# Mutating a nanobody against Anaerolinea ThiS

This site on the thiamine biosynthesis protein ThiS from Anaerolinea posed a mixed chemical problem. Its strands offered leucine and valine side chains to bury, but acidic and basic residues lay around them, along with backbone groups that need either water or a hydrogen-bonding partner. A binder had to cover the nonpolar surface while accommodating that polar border.

Target sequence: MEKPTITIRLRDQKYTIQGASTVREALEILQIPPELFLVVRNGELLDGETPLNDGDFLQLVGAISGGSAK

Starting nanobody (VHH): EVQLVESGGGLVQPGRSLTLSCAASGFTVSSYIMGWYRQAPGKQRELVAAIGRSATTYADSVKGRFTISRDNAKNSIYLQMNSLRPEDTALYYCARIDILENGDPYFYWGQGTQVTVSS

Here is the predicted structure of the unmutated complex.
Amino acid sequence: MEKPTITIRLRDQKYTIQGASTVREALEILQIPPELFLVVRNGELLDGETPLNDGDFLQLVGAISGGSAK
Amino acid sequence: EVQLVESGGGLVQPGRSLTLSCAASGFTVSSYIMGWYRQAPGKQRELVAAIGRSATTYADSVKGRFTISRDNAKNSIYLQMNSLRPEDTALYYCARIDILENGDPYFYWGQGTQVTVSS
Repeated sequence: MEKPTITIRLRDQKYTIQGASTVREALEILQIPPELFLVVRNGELLDGETPLNDGDFLQLVGAISGGSAK
Repeated sequence: EVQLVESGGGLVQPGRSLTLSCAASGFTVSSYIMGWYRQAPGKQRELVAAIGRSATTYADSVKGRFTISRDNAKNSIYLQMNSLRPEDTALYYCARIDILENGDPYFYWGQGTQVTVSS
């Protein structure tokens, strides 16, 4: 399997996607503007070029926030 | 106790530069995701820049003009703001961003420092 299956969480929603090798590609598949969210894996901030592994779980943190995950 | 104290805001003309500072206490800034957010009157608080162990992220509206950095010896983060525009006018907040075990983010905020860009 050349490209991973990953899970992305945004607030109460989870998305499972295939075919993304990097964070940027994952956001493109979901049609998520990258400027609207920080991407975190295992407590680490990722950038768009970060490679993804099969089974990765990414947490999105909204760029528009008043102290909660909205 | 976690505390974040911002400084360096002010009134500046368009095209000028300003450096914001955030002094942290109660934790080590290099161990956490840290960020700068801003809030203009009547708008929601929005991300400007964030810094983690090895990555940085910028809002599209500030890319190429603003730089986030960290000084571990001073336990501080900074925002260098170049080529300032009137639309950068806002209250700027330093933040520590935790990801809780359930995946939800939790923010620690400073009190904010005002940046006003006007002729």

All structures and binding effects here were computed rather than measured, and they may be mistaken. Residues are numbered sequentially along each chain, not by an antibody scheme.

In the starting model, the binder's CDR1 and CDR2 loops lay against target Leu38, Val40 and Leu45, while CDR3 reached target Arg9, Gln59 and Val61. Framework residues Arg45 and Leu47 formed backbone hydrogen bonds with target Ser65 and Ala63, respectively. Each round mutated the baseline, meaning the best design up to that point.

## Round 1: I33Y, I97Y, F107S

Binder Ile33 in CDR1 rested on target Val40 and Leu45. In CDR3, Ile97 grazed target Leu38 and Val61, and Phe107 grazed target Val61 and Ser65. Prediction placed the triple mutant below the baseline, so the starting design stayed.

The variant had no reliable modelled pose. The two tyrosines may have crowded the nonpolar patch, although no single mutation could be blamed.

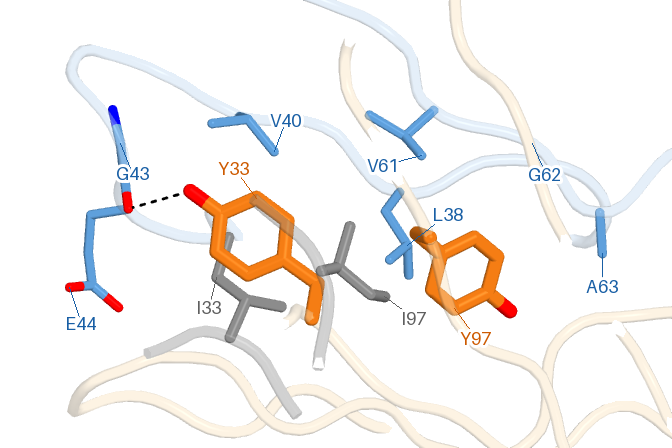
I33Y and I97Y near target Leu38, Val40 and Val61, with old side chains in gray, new ones in orange and target residues in blue. The close-ups each come from a single predicted structure, whose polar contacts are dashed; a bond that most other predictions lack is treated as absent in the text.

## Round 2: D104Y

Binder Asp104 in CDR3 made only marginal contact with target Arg9. The D104Y variant was expected to bind on par with the baseline and was not kept.

The tyrosine lay against target Arg11 and hydrogen-bonded to target Asp12, but these added contacts brought no evident advantage.

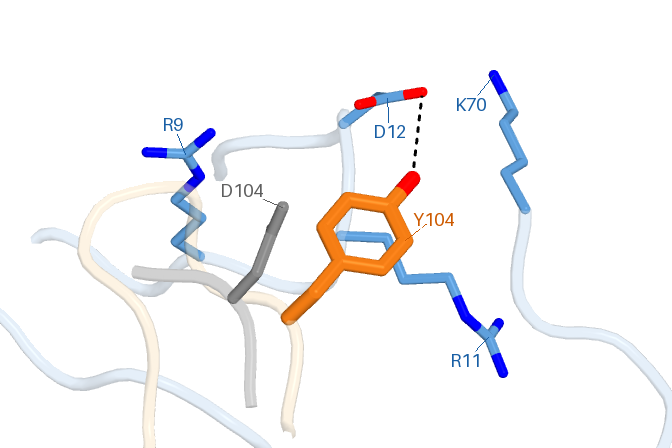
D104Y with target Arg9, Arg11 and Asp12.

## Round 3: G52Y, R53S, T56E

In the binder's CDR2, Arg53 formed a salt bridge with target Glu44. Gly52 brushed target Leu45, and Thr56 brushed target Leu45 and Asp47. The variant's predicted affinity decreased sharply, and it was dropped.

No dependable complex emerged. Removing a positive charge and adding a negative one beside acidic target residues was a plausible cause, as was the new bulk at position 52.

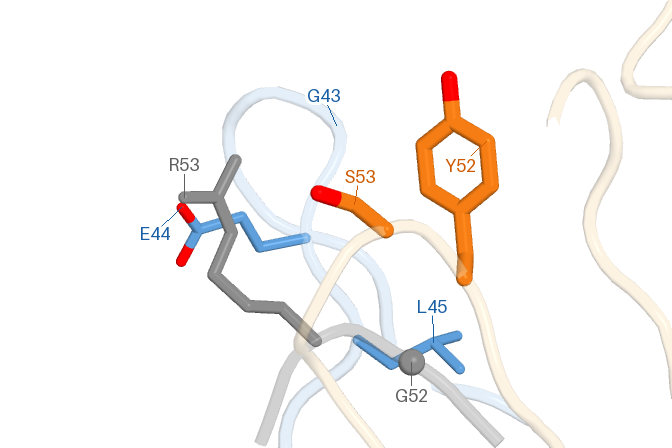
G52Y and R53S beside target Gly43, Glu44 and Leu45.

## Round 4: G52R, D104N, P105L

Binder Pro105 in CDR3 sat on target Val61, while Gly52 and Asp104 lightly touched target Leu45 and Arg9, respectively. The computed consequence was greatly weakened binding, and the baseline stood.

The variant could not be placed with confidence. Arginine may have been too large for position 52, or losing the proline may have loosened CDR3.

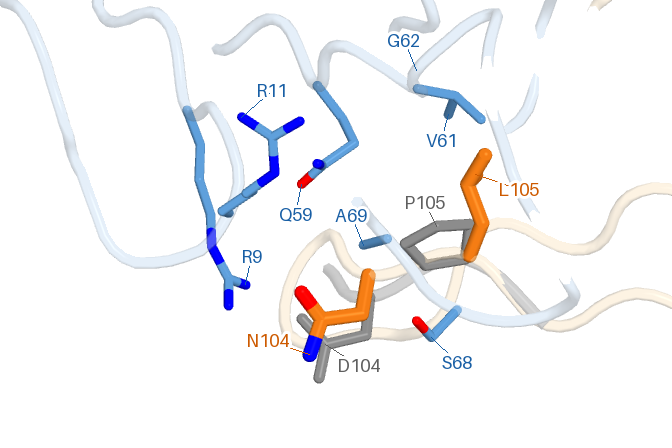
P105L and D104N, with the variant laid onto the earlier design's pose, near target Arg9, Arg11 and Val61.

## Round 5: F107Y

Binder Phe107 only skimmed target Val61 and Ser65. With F107Y in place, the binder was predicted to outperform the baseline, and the mutation was carried forward.

Tyr107 settled against target Ser65, as did binder framework residue Tyr37. The only chemical addition was a hydroxyl, which probably suited this polar loop while preserving the aromatic ring's shape.

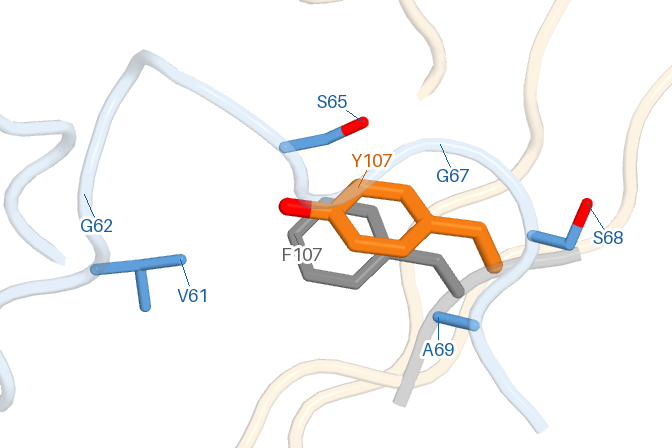
F107Y with target Val61, Gly62 and Ser65.

## Round 6: T57K, I99V, Y106K

Binder Thr57 in CDR2 leaned on target Leu38. In CDR3, Ile99 contacted target Val40, and Tyr106 had no consistent partner. The variant's modelled binding was stronger than the baseline's, and all three mutations were adopted.

Lys57 kept the Leu38 contact and hydrogen-bonded to the backbone of target Pro34 and Phe37. Lysine can lay its carbon chain along a leucine while its amine reaches carbonyls near a helix end. The smaller Val99 fitted against target Val40, Gln59 and Val61, whereas Lys106 found no steady contact. Binder Arg53 lost its packing against target Glu44 but kept the salt bridge. The gain could not be assigned to one mutation.

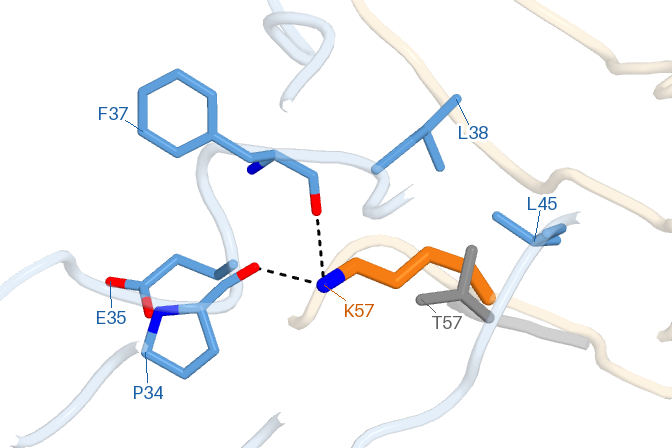
T57K with target Pro34, Glu35, Phe37 and Leu38.

## Round 7: S54T

Binder Ser54 in CDR2 had no lasting contact with the target. The calculation put S54T level with the baseline, so serine was retained.

Thr54 likewise found no partner, which may explain why the extra methyl group mattered little. Binder Arg53 regained its packing against target Glu44 without apparent benefit.

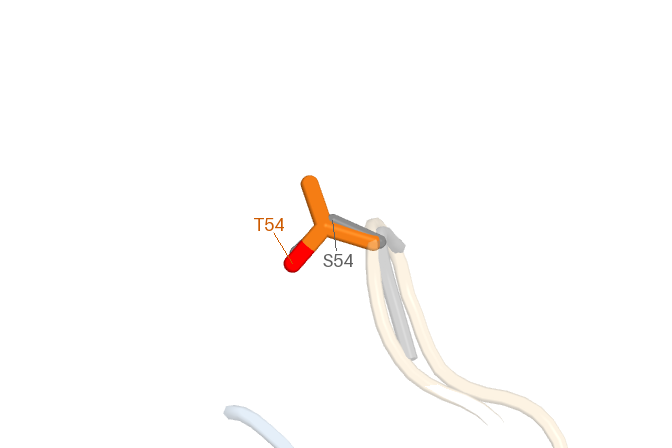
S54T, with no target residue close enough to be drawn.

## Round 8: K57I, I97E

Binder Lys57 bonded to the backbone of target Pro34 and Phe37 and lay along target Leu38, which binder Ile97 just reached. The variant was expected to bind far more weakly than the baseline and was discarded.

Ile57 touched target Leu38, Leu45 and Asp47, but its side chain could not donate hydrogen bonds. Glu97 brought a charge near target Leu38 and Val61, probably at a cost in desolvation. Binder Tyr107 gained a hydrogen bond to the target's Gly62 backbone, but binder Tyr37, Leu47 and Val99 lost their packing against target Ser65, Leu38 and Val40, respectively.

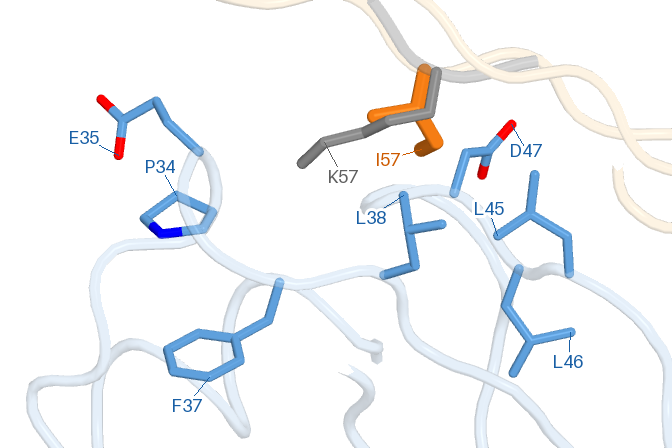
K57I with target Pro34, Phe37, Leu38, Leu45 and Asp47.

## Round 9: I33Q, P105F

Binder Ile33 covered target Val40 and Leu45, and binder Pro105 covered target Val61. Computed affinity fell steeply, and neither mutation was kept.

There was no trustworthy pose to inspect. A polar amide and a large ring may each have been a poor substitute for a compact hydrocarbon on this nonpolar surface.

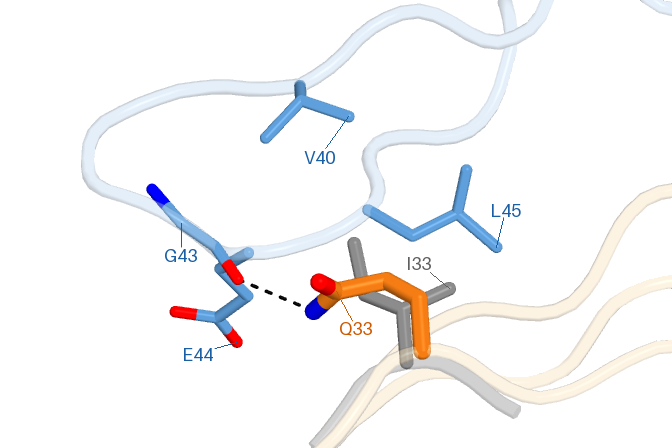
I33Q near target Val40 and Leu45.

## Round 10: I33S, A50R, G103E

Binder Ile33 contacted target Val40 and Leu45, Ala50 in CDR2 abutted target Leu38, and Gly103 in CDR3 grazed target Arg9 and Gln59. The predicted consequence was much weaker binding, leaving the baseline unchanged.

The modelling did not settle on a bound arrangement. Serine would bury less surface than isoleucine, and arginine would put bulk and charge against a leucine, but the three effects were not separated.

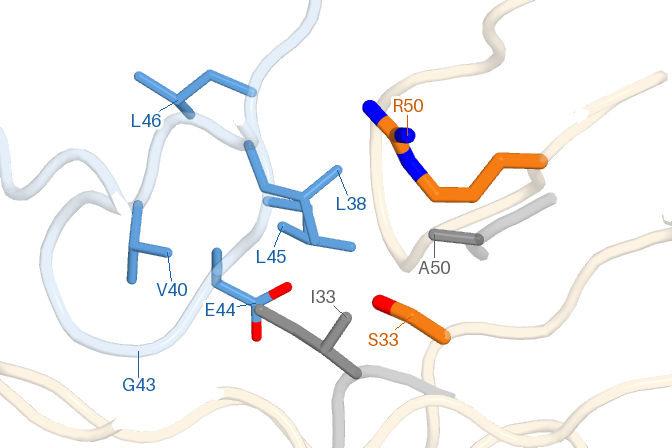
I33S and A50R near target Leu38, Val40 and Leu45.

## Round 11: K57T, Y107F

These mutations restored two starting residues. Binder Lys57 had engaged target Pro34, Phe37 and Leu38, and Tyr107 had rested on target Ser65. With both reversions, the binder was predicted to underperform the baseline by a wide margin, so Lys57 and Tyr107 stayed.

Thr57 still touched Leu38 and Phe107 still touched Ser65, but the lysine's hydrogen bonds to the target backbone were gone. This suggested that the amine, the hydroxyl or both supplied something that packing alone did not.

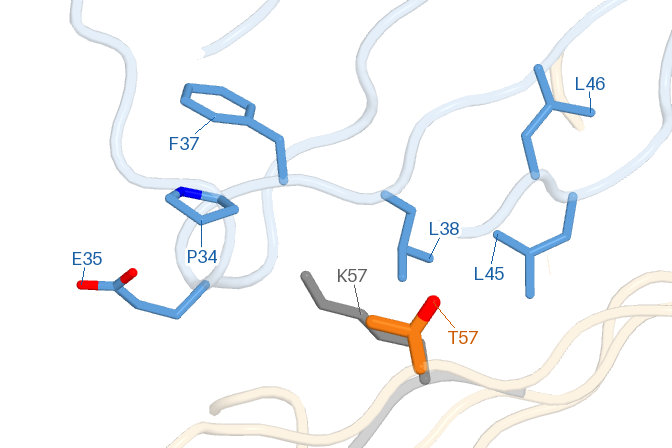
K57T with target Pro34, Phe37 and Leu38.

## Round 12: A50Y, V99M, Y107Q

Binder Ala50 met target Leu38, Val99 nestled among target Val40, Gln59 and Val61, and Tyr107 met target Ser65. The variant's modelled hold on the target was far weaker than the baseline's, and it was set aside.

Its pose was too uncertain to interpret. Larger side chains at positions 50 and 99 may have overfilled the interface, and losing the ring at 107 may have added to the cost.

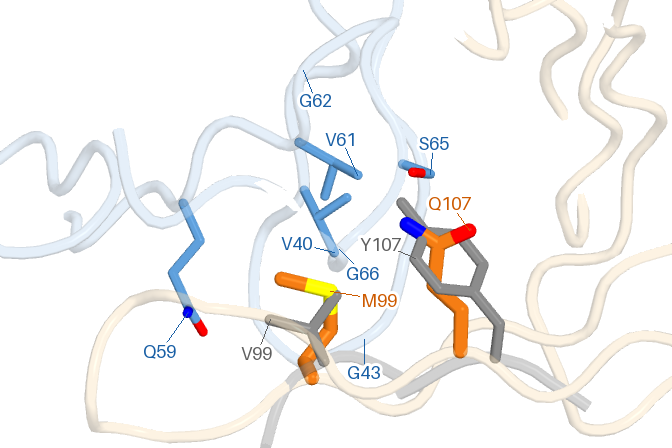
V99M and Y107Q near target Val40, Gln59, Val61 and Ser65.

## Round 13: G52Y

Binder Gly52, mutated alone this time, made glancing contact with target Leu45. Prediction ranked G52Y far below the baseline, and glycine remained.

Tyr52 pressed against target Glu44 and Leu45, but binder Arg53 lost its salt bridge to Glu44 and binder Ala55 lost its packing against target Leu46. The ring apparently made its contacts by displacing its CDR2 neighbours. A need for glycine's small size would also fit rounds 3 and 4.

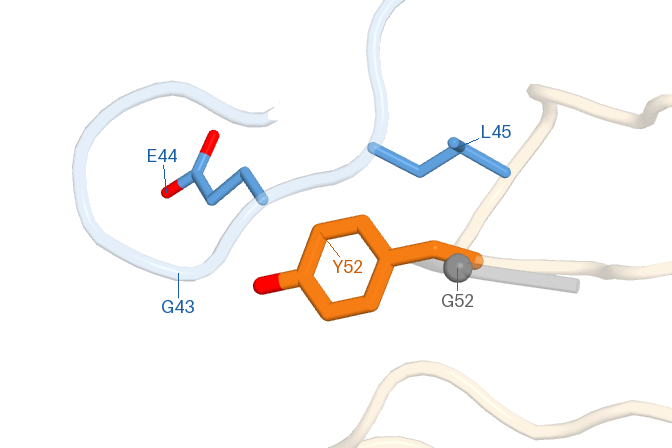
G52Y with target Gly43, Glu44 and Leu45.

## Round 14: E101P

Binder Glu101 in CDR3 scarcely reached target Gln59. The E101P variant was expected to bind about as well as the baseline and was not adopted.

Pro101 made only faint contact with target Arg9 and Gln59. Neither side chain appeared to contribute much at this peripheral position.

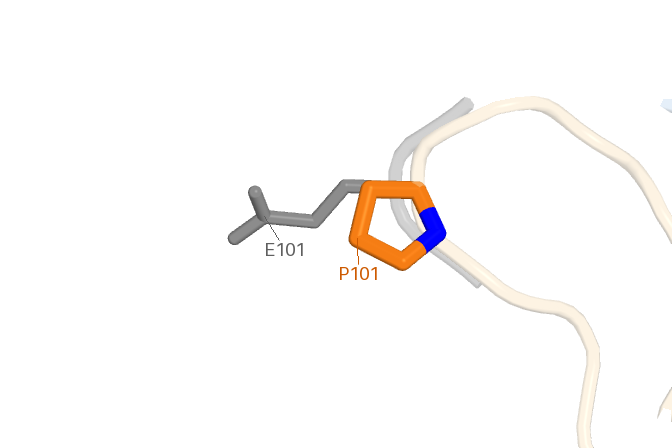
E101P, with no target residue near enough to be shown.

## Round 15: R53K, K57S, Y107M

Binder Arg53 paired with target Glu44, Lys57 engaged target Pro34, Phe37 and Leu38, and Tyr107 lay on target Ser65. Predicted affinity decreased, and the baseline was kept.

Lys53 and Met107 had no stable contacts, and Ser57 merely brushed target Leu38 and Leu45. Keeping a positive charge at 53 did not preserve the salt bridge in this variant. A backbone hydrogen bond to target Arg9 shifted from binder Asn102 to Glu101, and binder Asp104 gained a salt bridge with target Arg11, apparently too little to offset the losses.

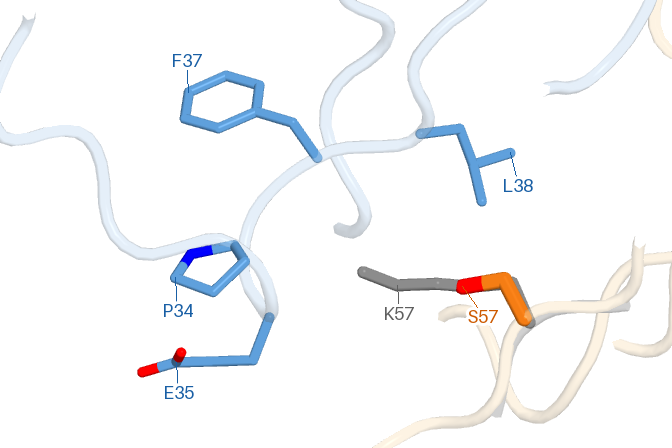
K57S with target Pro34, Glu35, Phe37 and Leu38.

## Round 16: V99S, L100V

Binder Val99 contacted target Val40, Gln59 and Val61, while its neighbour Leu100 skimmed Gln59. The computed consequence was weakened binding, and the pair was dropped.

Ser99 kept the Val40 and Gln59 contacts but lost Val61, and Val100 grazed target Arg9 and Gln59. Binder Ile33 gained contact with target Gly43. Binder Glu101 reached target Phe57 and took over Asn102's backbone bond to target Arg9. Poorer coverage of the target's valines was a likely cost, although V99S was not tested alone.

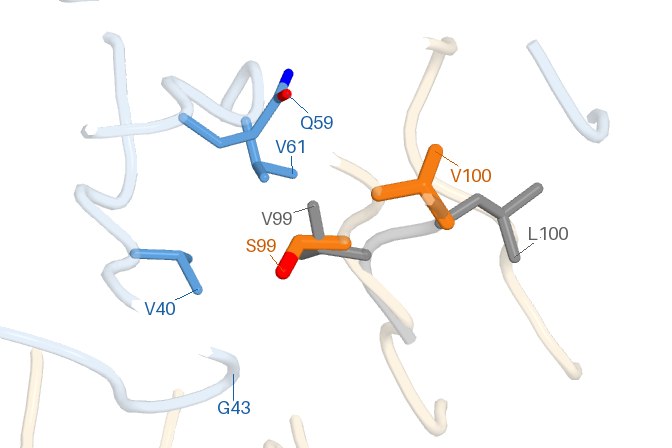
V99S and L100V with target Val40, Gln59 and Val61.

## Round 17: L100P, G103S

In the binder's CDR3, Leu100 lightly touched target Gln59, and Gly103 lightly touched target Arg9 and Gln59. With both mutations, the binder was predicted to outperform the baseline, and both were kept.

The backbones of Pro100 and Ser103 hydrogen-bonded to target Gln59 and Arg9, respectively. Binder Asn102 exchanged its backbone bond to Arg9 for side-chain hydrogen bonds to target Arg9 and Lys14, and it also lay against target Phe57. Adding proline and replacing glycine both restrict a backbone, so the pair may have held CDR3 in a shape suited to these strands.

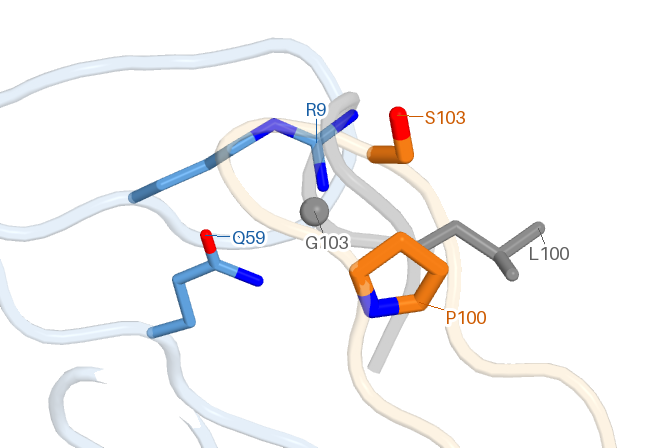
G103S and L100P with target Arg9 and Gln59.

## The final design: T57K, I99V, L100P, G103S, Y106K, F107Y

The round 17 variant was the best design overall. Its predicted binding was far better than that of the starting nanobody, and its interface was modelled with moderate confidence.

Final sequence: EVQLVESGGGLVQPGRSLTLSCAASGFTVSSYIMGWYRQAPGKQRELVAAIGRSATKYADSVKGRFTISRDNAKNSIYLQMNSLRPEDTALYYCARIDVPENSDPKYYWGQGTQVTVSS

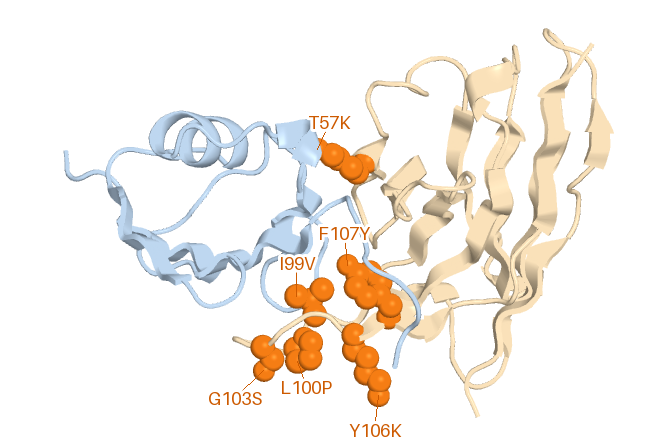
The whole final complex, with the target in pale blue, the binder in pale orange and side chains that differ from the start as orange spheres.

## What this target wants from a binder

The predictions favored compact nonpolar side chains over target Leu38, Val40, Leu45 and Val61, supplied by binder Ile33, Leu47, Ala50, Val99 and Pro105. Variants that added bulk or polarity at 33, 50, 97, 99 or 105 all fared worse, although each carried several mutations. The case for glycine at 52 was more direct, because tyrosine there was enough to cause a large predicted loss.

Around that core, the predictions favored polar groups with suitable reach: lysine at 57 for the backbone of target Pro34 and Phe37, arginine at 53 for target Glu44, and tyrosine at 107 beside target Ser65. Of these, only the tyrosine's benefit was isolated. In CDR3, Pro100 and Ser103 were favored as a pair, with the loop hydrogen-bonding to target Arg9, Lys14 and Gln59. The framework's backbone bonds to target Ala63 and Ser65 were present in both the starting and final models.

Binder positions 54, 101 and 104 each tolerated the one substitution tested there alone. The predictions argued against crowding CDR2, placing charge on the nonpolar patch, shortening Lys57, or accepting a new contact at the expense of established ones.